Design review of a nanobody against a DUF961 domain-containing protein

The target was a DUF961 domain-containing protein from Lactobacillaceae, with this sequence: MPLKYVIPTVETFGKLTFEGKDREVTGGRSRIATGVVYNLLSEKQAELIEVQIPARAGSKTFETDTEIELVNPKLEPTGRSTGDEAIASWKLTAENIKKKGDK

The starting binder was a nanobody of 123 residues: EVQLVESGGGVVQPGGSLRLSCAASGFTISRNRSYWYRQAAGIERELIASISRSGSIYYVDSVKGRFTISRDNSENTMYLQMNSLRAEDTGLYYCASRVRPGDDDDGPGILYWGQGTLVTVSS

The two are predicted to dock like this:
Amino acid sequence: MPLKYVIPTVETFGKLTFEGKDREVTGGRSRIATGVVYNLLSEKQAELIEVQIPARAGSKTFETDTEIELVNPKLEPTGRSTGDEAIASWKLTAENIKKKGDK
Amino acid sequence: EVQLVESGGGVVQPGGSLRLSCAASGFTISRNRSYWYRQAAGIERELIASISRSGSIYYVDSVKGRFTISRDNSENTMYLQMNSLRAEDTGLYYCASRVRPGDDDDGPGILYWGQGTLVTVSS
Repeated sequence: MPLKYVIPTVETFGKLTFEGKDREVTGGRSRIATGVVYNLLSEKQAELIEVQIPARAGSKTFETDTEIELVNPKLEPTGRSTGDEAIASWKLTAENIKKKGDK
Repeated sequence: EVQLVESGGGVVQPGGSLRLSCAASGFTISRNRSYWYRQAAGIERELIASISRSGSIYYVDSVKGRFTISRDNSENTMYLQMNSLRAEDTGLYYCASRVRPGDDDDGPGILYWGQGTLVTVSS
């Protein structure tokens, strides 16, 4: 039974800190950005992770190492093929990101 | 098809410098997020530096001010300039890049690894 997504909790990533914008996502045929991808350092994963936010949430600029909260995040599994194998990976989306403690 | 090849490792005295290279083939290095990791014996692989597609740079605290990540799009190559080397910098250094098929901007991509290049800092 394939899962479509899971809702991560605060414990999934631990402390998240802002490490800048990675790229804009244009949605294929359009040149207008539909999403923006940011890099966050995850304490519990000990890795830089990506989060994709809808472009309509506005551009996000924070100082480097600002602690971040995710608004309504989802983790979706994705499958990829490399030759004869499928490789699972995860896509993190959220409605927004904000500085921890902001309203 | 996608391939990353590190070079530039070697033996150096404390306080010395090395420049590591990560030559990419089968994809464009500047369109993807790329990383440097290191692994000392008996320790988990540690992320030490990263450069995003947009050019945003991350360093782990233990290398800030000593190491510099960069890339050269005409050579399709990423670099790690390592200055003021210390014994604790000894380890196997890997580059990695998160590659998306067809340079697609959507989705997380697939993480590809090089073979590693050995850096030994000893007196």

Residues are numbered sequentially along each chain, not by an antibody scheme. All structures and binding outcomes here were computed, and none was measured.

The site lay mostly on the target's strands and mixed charged residues with small hydrophobic patches. In the starting model, the binder's CDR1, CDR2 and nearby framework met target Lys21, Asn39, Leu41, Glu47 and Leu48. Its aspartate-rich CDR3 reached target Arg23, Val25, Arg80, Ile87, Trp90 and Lys91. Each trial mutated the running best, initially the starting binder.

Trial 1 combined Arg53Gln and Ser54Ala in CDR2 with Ile110Thr in CDR3. The variant was predicted to associate more readily than the starting design. Arg53 had only grazed target Asp22 and Arg23, whereas Gln53 rested against Arg23, perhaps because it carried no repelling positive charge. Ser54 had hydrogen-bonded to the backbone of target Lys21; Ala54 instead lay against target Asp22 and bonded to it backbone to backbone. Thr110 gave up the isoleucine's packing against target Arg80 and Ile87. Elsewhere, binder Asp105 gained a hydrogen bond to the backbone of target Gly27, and binder Asp106 gained one to target Gln52. No single mutation could be credited, and all three were carried forward.

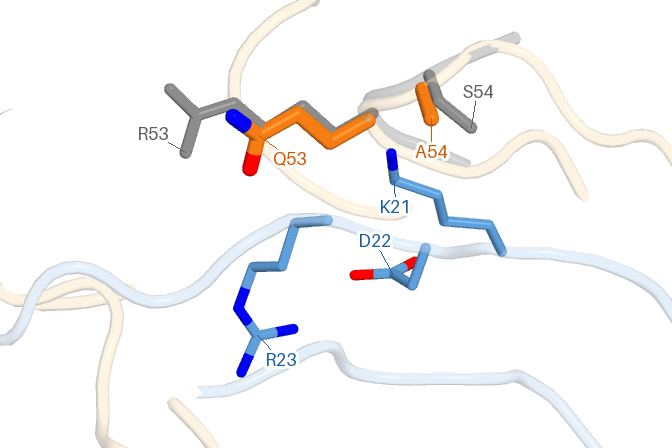
Ser54Ala and Arg53Gln beside target Lys21, Asp22 and Arg23, with old side chains in gray, new ones in orange and target residues in blue. Only one of the repeated predictions is pictured each time, with dashes for its possible hydrogen bonds; a bond that most other predictions lack is treated as absent in the text.

Trial 2 made Asp103Ser, Asp105Ile and Pro108Leu, all in CDR3. The bottom line was much poorer predicted binding. Asp103 and Pro108 had made only glancing contacts, but Asp105 had lain against target Val25 and hydrogen-bonded to target Arg23, Thr26 and Gly27. An isoleucine side chain cannot accept hydrogen bonds, which made that mutation a plausible cause. However, the variant could not be placed reliably on the target, so its contacts were unknown. It was dropped.

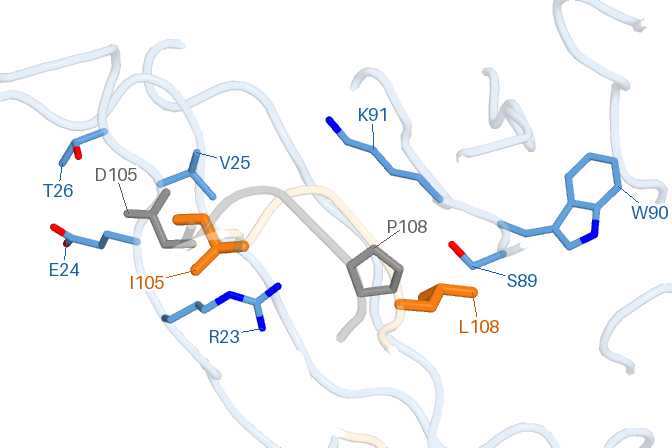
Asp105Ile and Pro108Leu with target Arg23 to Thr26 and Ser89 to Lys91.

Trial 3 made Asp104Gly alone in CDR3. The predicted affinity trailed that of the running best. Asp104 had formed a salt bridge with target Arg80. Glycine removes the charge and loosens the backbone, and either could have mattered, since the model gave no dependable arrangement for the new complex. Asp104 stayed.

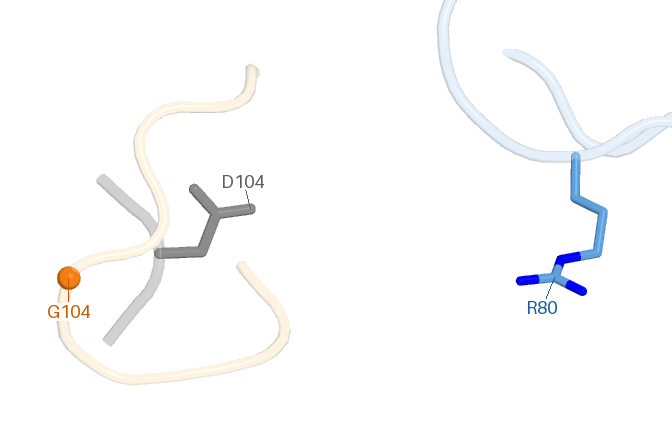
Asp104Gly with target Arg80.

Trial 4 joined Ser52Ile and Tyr58Ile in CDR2 to Asp104Tyr in CDR3. This variant was expected to associate far less readily than the running best. Ser52 had sat against target Asp22 and hydrogen-bonded to the backbone of target Lys21, while Tyr58 had covered target Glu19, Leu41 and Leu48. The mutations removed a small hydroxyl side chain, an aromatic ring and the charge that paired with target Arg80. No trustworthy pose emerged to help divide the blame, and none was kept.

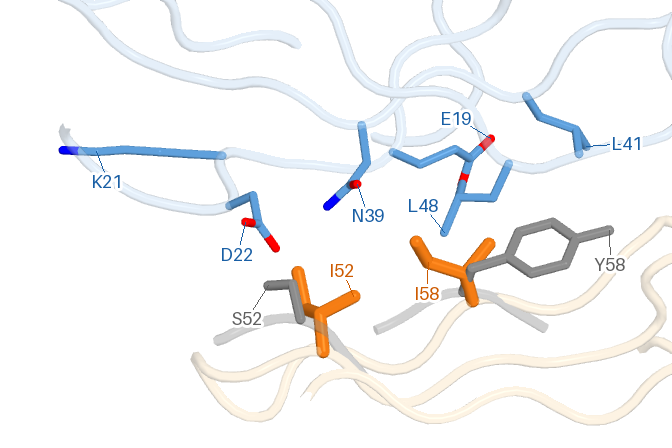
Tyr58Ile and Ser52Ile among target Glu19, Lys21, Asp22, Asn39, Leu41 and Leu48.

Trial 5 made Arg33Ser in CDR1. The result was greatly improved predicted binding. Arg33 had leaned on target Asn39 and hydrogen-bonded to it, whereas Ser33 hydrogen-bonded to target Asp22. Binder Arg100 also gained a salt bridge with target Glu50. A reasonable inference was that the short serine could satisfy the nearby carboxylate while leaving room for the loops around it to settle. Ser33 was carried forward.

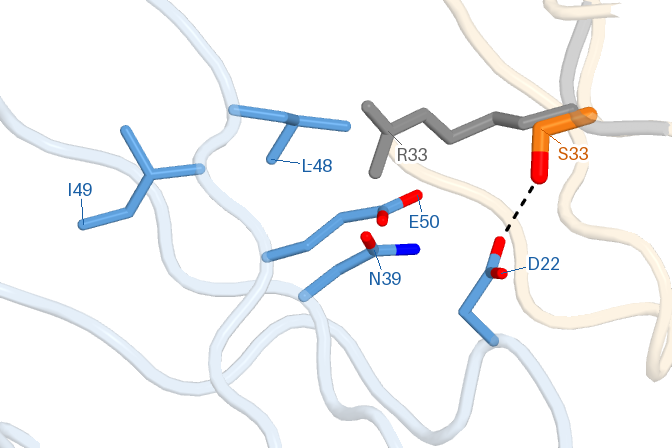
Arg33Ser with target Asp22, Asn39, Leu48, Ile49 and Glu50.

Trial 6 paired the reversal Ser33Arg with Ser52Ala. The computed affinity fell far behind that of the running best. Arg33 recovered its contacts with target Asn39 and even formed a salt bridge with target Asp22. Ala52 still touched that aspartate but lost the hydrogen bond to the backbone of target Lys21. Binder Gln53, Ala54 and Ser56 also lost their packing against target Arg23, Lys21 and Gly20, respectively. The new charge pair apparently could not make up for a less closely seated CDR2, and both serines were retained.

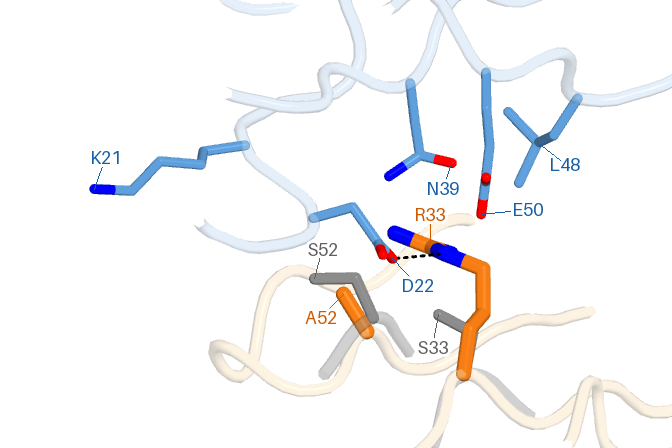
Ser33Arg and Ser52Ala with target Lys21, Asp22, Asn39, Leu48 and Glu50.

Trial 7 made Ser33Asn in CDR1 and Asp106Gln in CDR3. The variant was predicted to associate much less readily than the running best. Asp106 had rested on target Val25 and held target Lys91 through a salt bridge and a backbone hydrogen bond. Glutamine lacks the charge for that bridge, and asparagine added bulk where Ser33 had met target Asp22. Either might have been responsible, and the modelled complex was too uncertain to say which. Both were discarded.

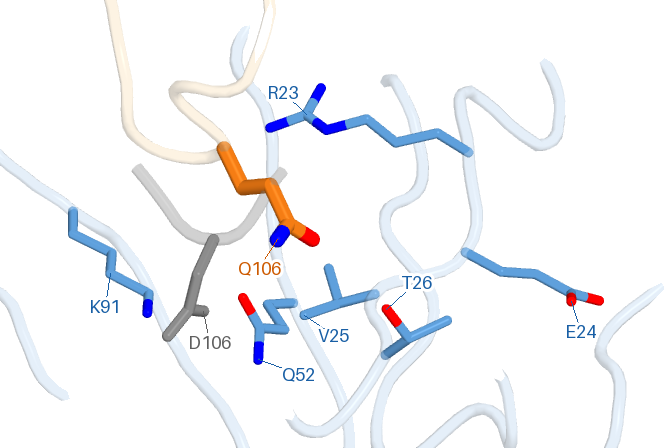
Asp106Gln with target Arg23 to Thr26, Gln52 and Lys91.

Trial 8 combined Ser52Ala with Asp105Pro. The bottom line was poorer predicted binding. Ala52 again lost the hydrogen bond to target Lys21. Pro105, which has neither a carboxylate nor a backbone amide hydrogen, made no lasting contact with the target. Binder Asp106 picked up a hydrogen bond to the backbone of target Gly27 but lost its salt bridge with target Lys91. Binder Gly107 lost its bond to target Arg23, and binder Ala54 its packing against target Lys21. Both loops were thus disturbed, and the running best stood.

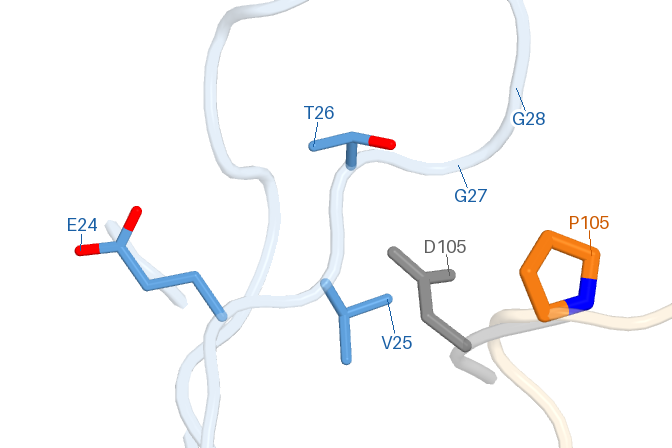
Asp105Pro beside target Glu24 to Gly28.

Trial 9 made Ala54Asn in CDR2. The modelled affinity trailed that of the running best by a wide margin. Asn54 kept the backbone bond with target Asp22, shifted its packing from target Lys21 to Asp22, and hydrogen-bonded to the Lys21 backbone. Binder Gln53 gained a backbone bond to target Asp22, while binder Ser56 came away from target Gly20. These contacts did not readily explain so large a drop, although fitting a larger polar side chain into a close junction may have been costly. Ala54 stayed.

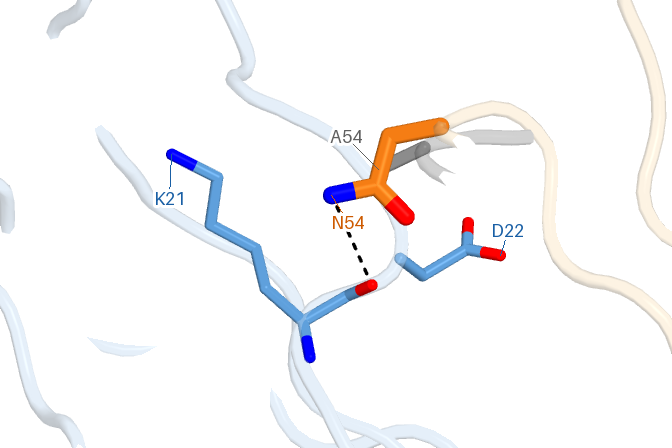
Ala54Asn with target Lys21 and Asp22.

Trial 10 made Tyr58Ser in CDR2. The variant was expected to associate far less readily than the running best. Ser58 touched and hydrogen-bonded to target Glu19 but no longer reached target Leu41 and Leu48. Binder Tyr35 came against Leu48 instead, and binder Asp61 approached the like-charged target Asp65. Over in CDR3, Asp105 lost its hydrogen bonds to target Thr26 and Gly27. The ring therefore seemed both to cover a hydrophobic patch and to help position the rest of the nanobody. Tyr58 was retained.

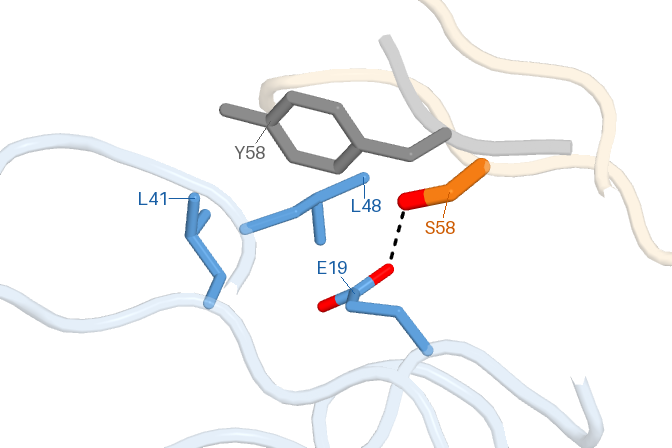
Tyr58Ser with target Glu19, Leu41 and Leu48.

Trial 11 made Arg98Lys and Gly107Ser in CDR3. The outcome was improved predicted binding. Arg98 had only brushed target Glu50, but Lys98 formed a salt bridge with it, while binder Arg100 lost its own. Ser107 kept the backbone hydrogen bond that glycine had made to target Arg23, and binder Pro108 gained packing against target Lys91. Lysine may have suited the position of the glutamate better, or serine may have steadied the loop. The effects were not separated, and both mutations were carried forward.

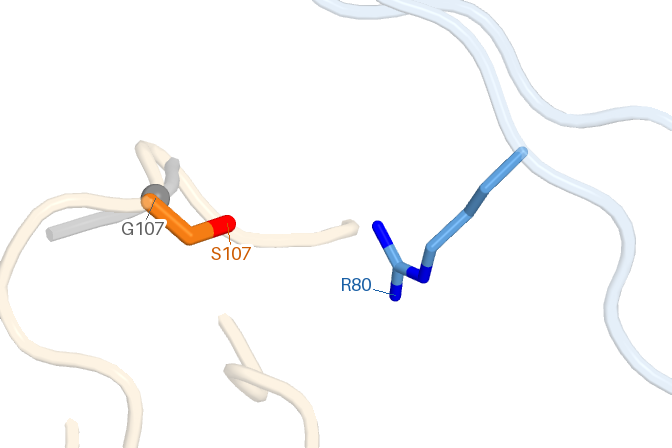
Gly107Ser with target Arg80.

Trial 12 combined Ser34Asn in CDR1 with Gly109Ala and Leu111Ile in CDR3. The predicted affinity roughly equalled that of the running best. Positions 34 and 111 had no persistent target contact before or after, and position 109 exchanged a faint contact with target Ser89 for one with target Ile87. Binder Arg100 regained its salt bridge with target Glu50, but binder Asp106 lost hydrogen bonds to target Gln52 and Lys91, and binder Ser107 its bond to target Arg23. These changes may have offset each other. The mutations were not kept.

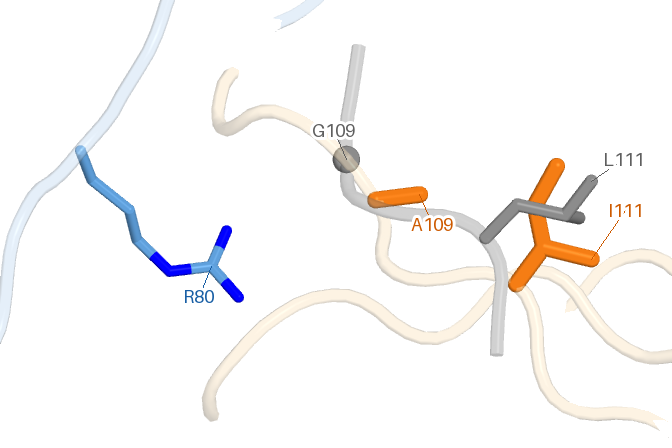
Gly109Ala and Leu111Ile with target Arg80.

Trial 13 made Ala54Leu in CDR2 with Lys98Ala and Asp105Met in CDR3. The variant was computed to associate far less readily than the running best. Leucine added bulk where Ala54 had fitted against target Lys21 and Asp22. Ala98 could not form the salt bridge with target Glu50, and methionine was a poor chemical match for the hydrogen-bonding groups of target Thr26 and Gly27. Any of these could have contributed, but the variant had no reliable pose to inspect. It was set aside.

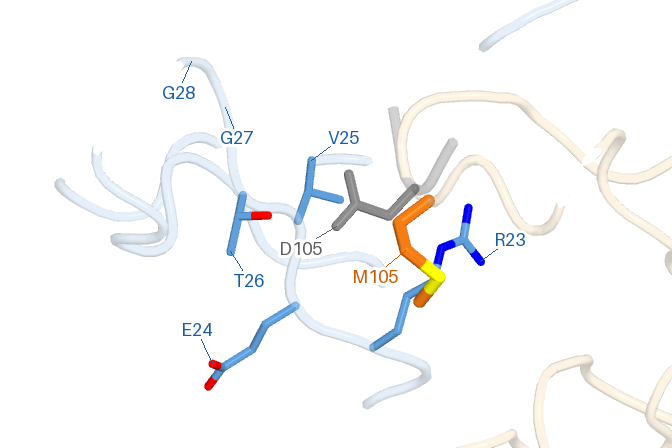
Asp105Met beside target Arg23 to Gly28.

Trial 14 made Ile29Phe in CDR1. The bottom line was essentially unaffected predicted binding. Neither side chain engaged the target consistently, so the exchange of one hydrophobic residue for another probably mattered little to the interface. Ile29 stayed.

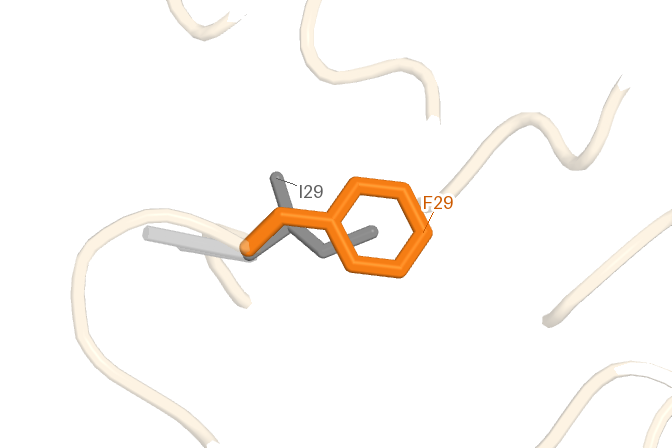
Ile29Phe, with no target residue close enough to be drawn.

Trial 15 made Arg31Lys, also in CDR1. The computed affinity was about level with that of the running best. The mutation preserved the positive charge, and neither residue had a stable partner on the target. Arg31 stayed.

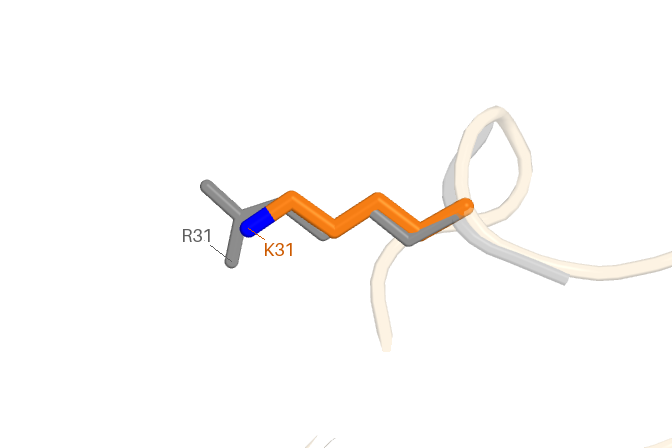
Arg31Lys, with no target residue near enough to appear.

Trial 16 made Ser107Gln in CDR3. The variant was predicted to associate about as readily as the running best. Gln107 hydrogen-bonded to target Arg23 through its backbone, as serine and glycine had, which probably explained the tolerance for a longer side chain. Ser107 was retained.

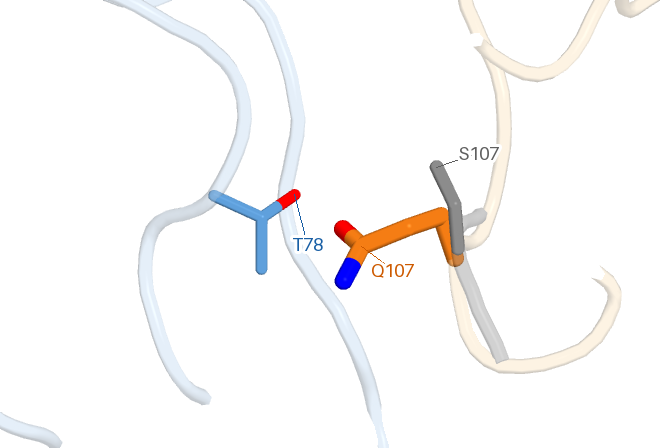
Ser107Gln with target Thr78.

The best design overall came from trial 11 and carried Arg33Ser, Arg53Gln, Ser54Ala, Arg98Lys, Gly107Ser and Ile110Thr. Its predicted binding was far better than that of the starting nanobody, although the interface was modelled with only moderate confidence.

Its sequence was: EVQLVESGGGVVQPGGSLRLSCAASGFTISRNSSYWYRQAAGIERELIASISQAGSIYYVDSVKGRFTISRDNSENTMYLQMNSLRAEDTGLYYCASKVRPGDDDDSPGTLYWGQGTLVTVSS

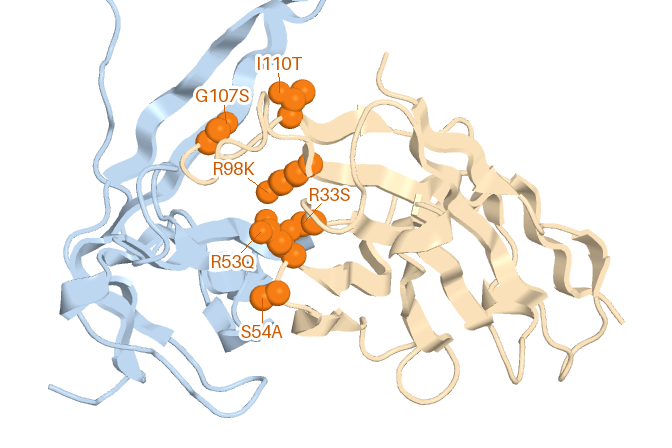
The whole final complex, with the target in pale blue, the binder in pale orange and the side chains that differ from the start as orange spheres.

Around the target strand and loop from Glu19 to Arg23, the predictions favored small, closely fitting binder residues. Ser33, bonded to target Asp22, was the only improvement traced to a single mutation. Alanine was strongly preferred to asparagine at position 54. Ser52 offered a hydroxyl to the backbone of target Lys21, though it was only ever replaced alongside other mutations. Next to these, the predictions favored the aromatic Tyr58 over target Leu41 and Leu48. Framework Tyr37, Leu47 and Lys64 met target Glu47, Leu48 and Asp65 in the final model but were never varied.

In CDR3, the predictions favored charged side chains with specific partners: Lys98 for target Glu50, Asp105 for target Thr26 and Gly27, and Asp106 for target Lys91 and Gln52. The evidence for each came from contacts and combined mutations. Asp104 was preferred to glycine in a direct comparison, although its earlier salt bridge with target Arg80 was not among the final contacts. In that final model, binder Pro101 and Thr110 met Arg80, and binder Pro108 lay against target Trp90 and Lys91. The mutations tried at binder positions 29, 31, 34, 109 and 111 made little predicted difference, as did glutamine at 107.

The predictions argued against added bulk at binder positions 33 and 54, removal of the ring at 58, and neutral replacements for the aspartates at 104 to 106. They also gave no reason to prize a new hydrogen bond or salt bridge for its own sake, since several variants gained one, lost packing nearby and were predicted to bind much more weakly.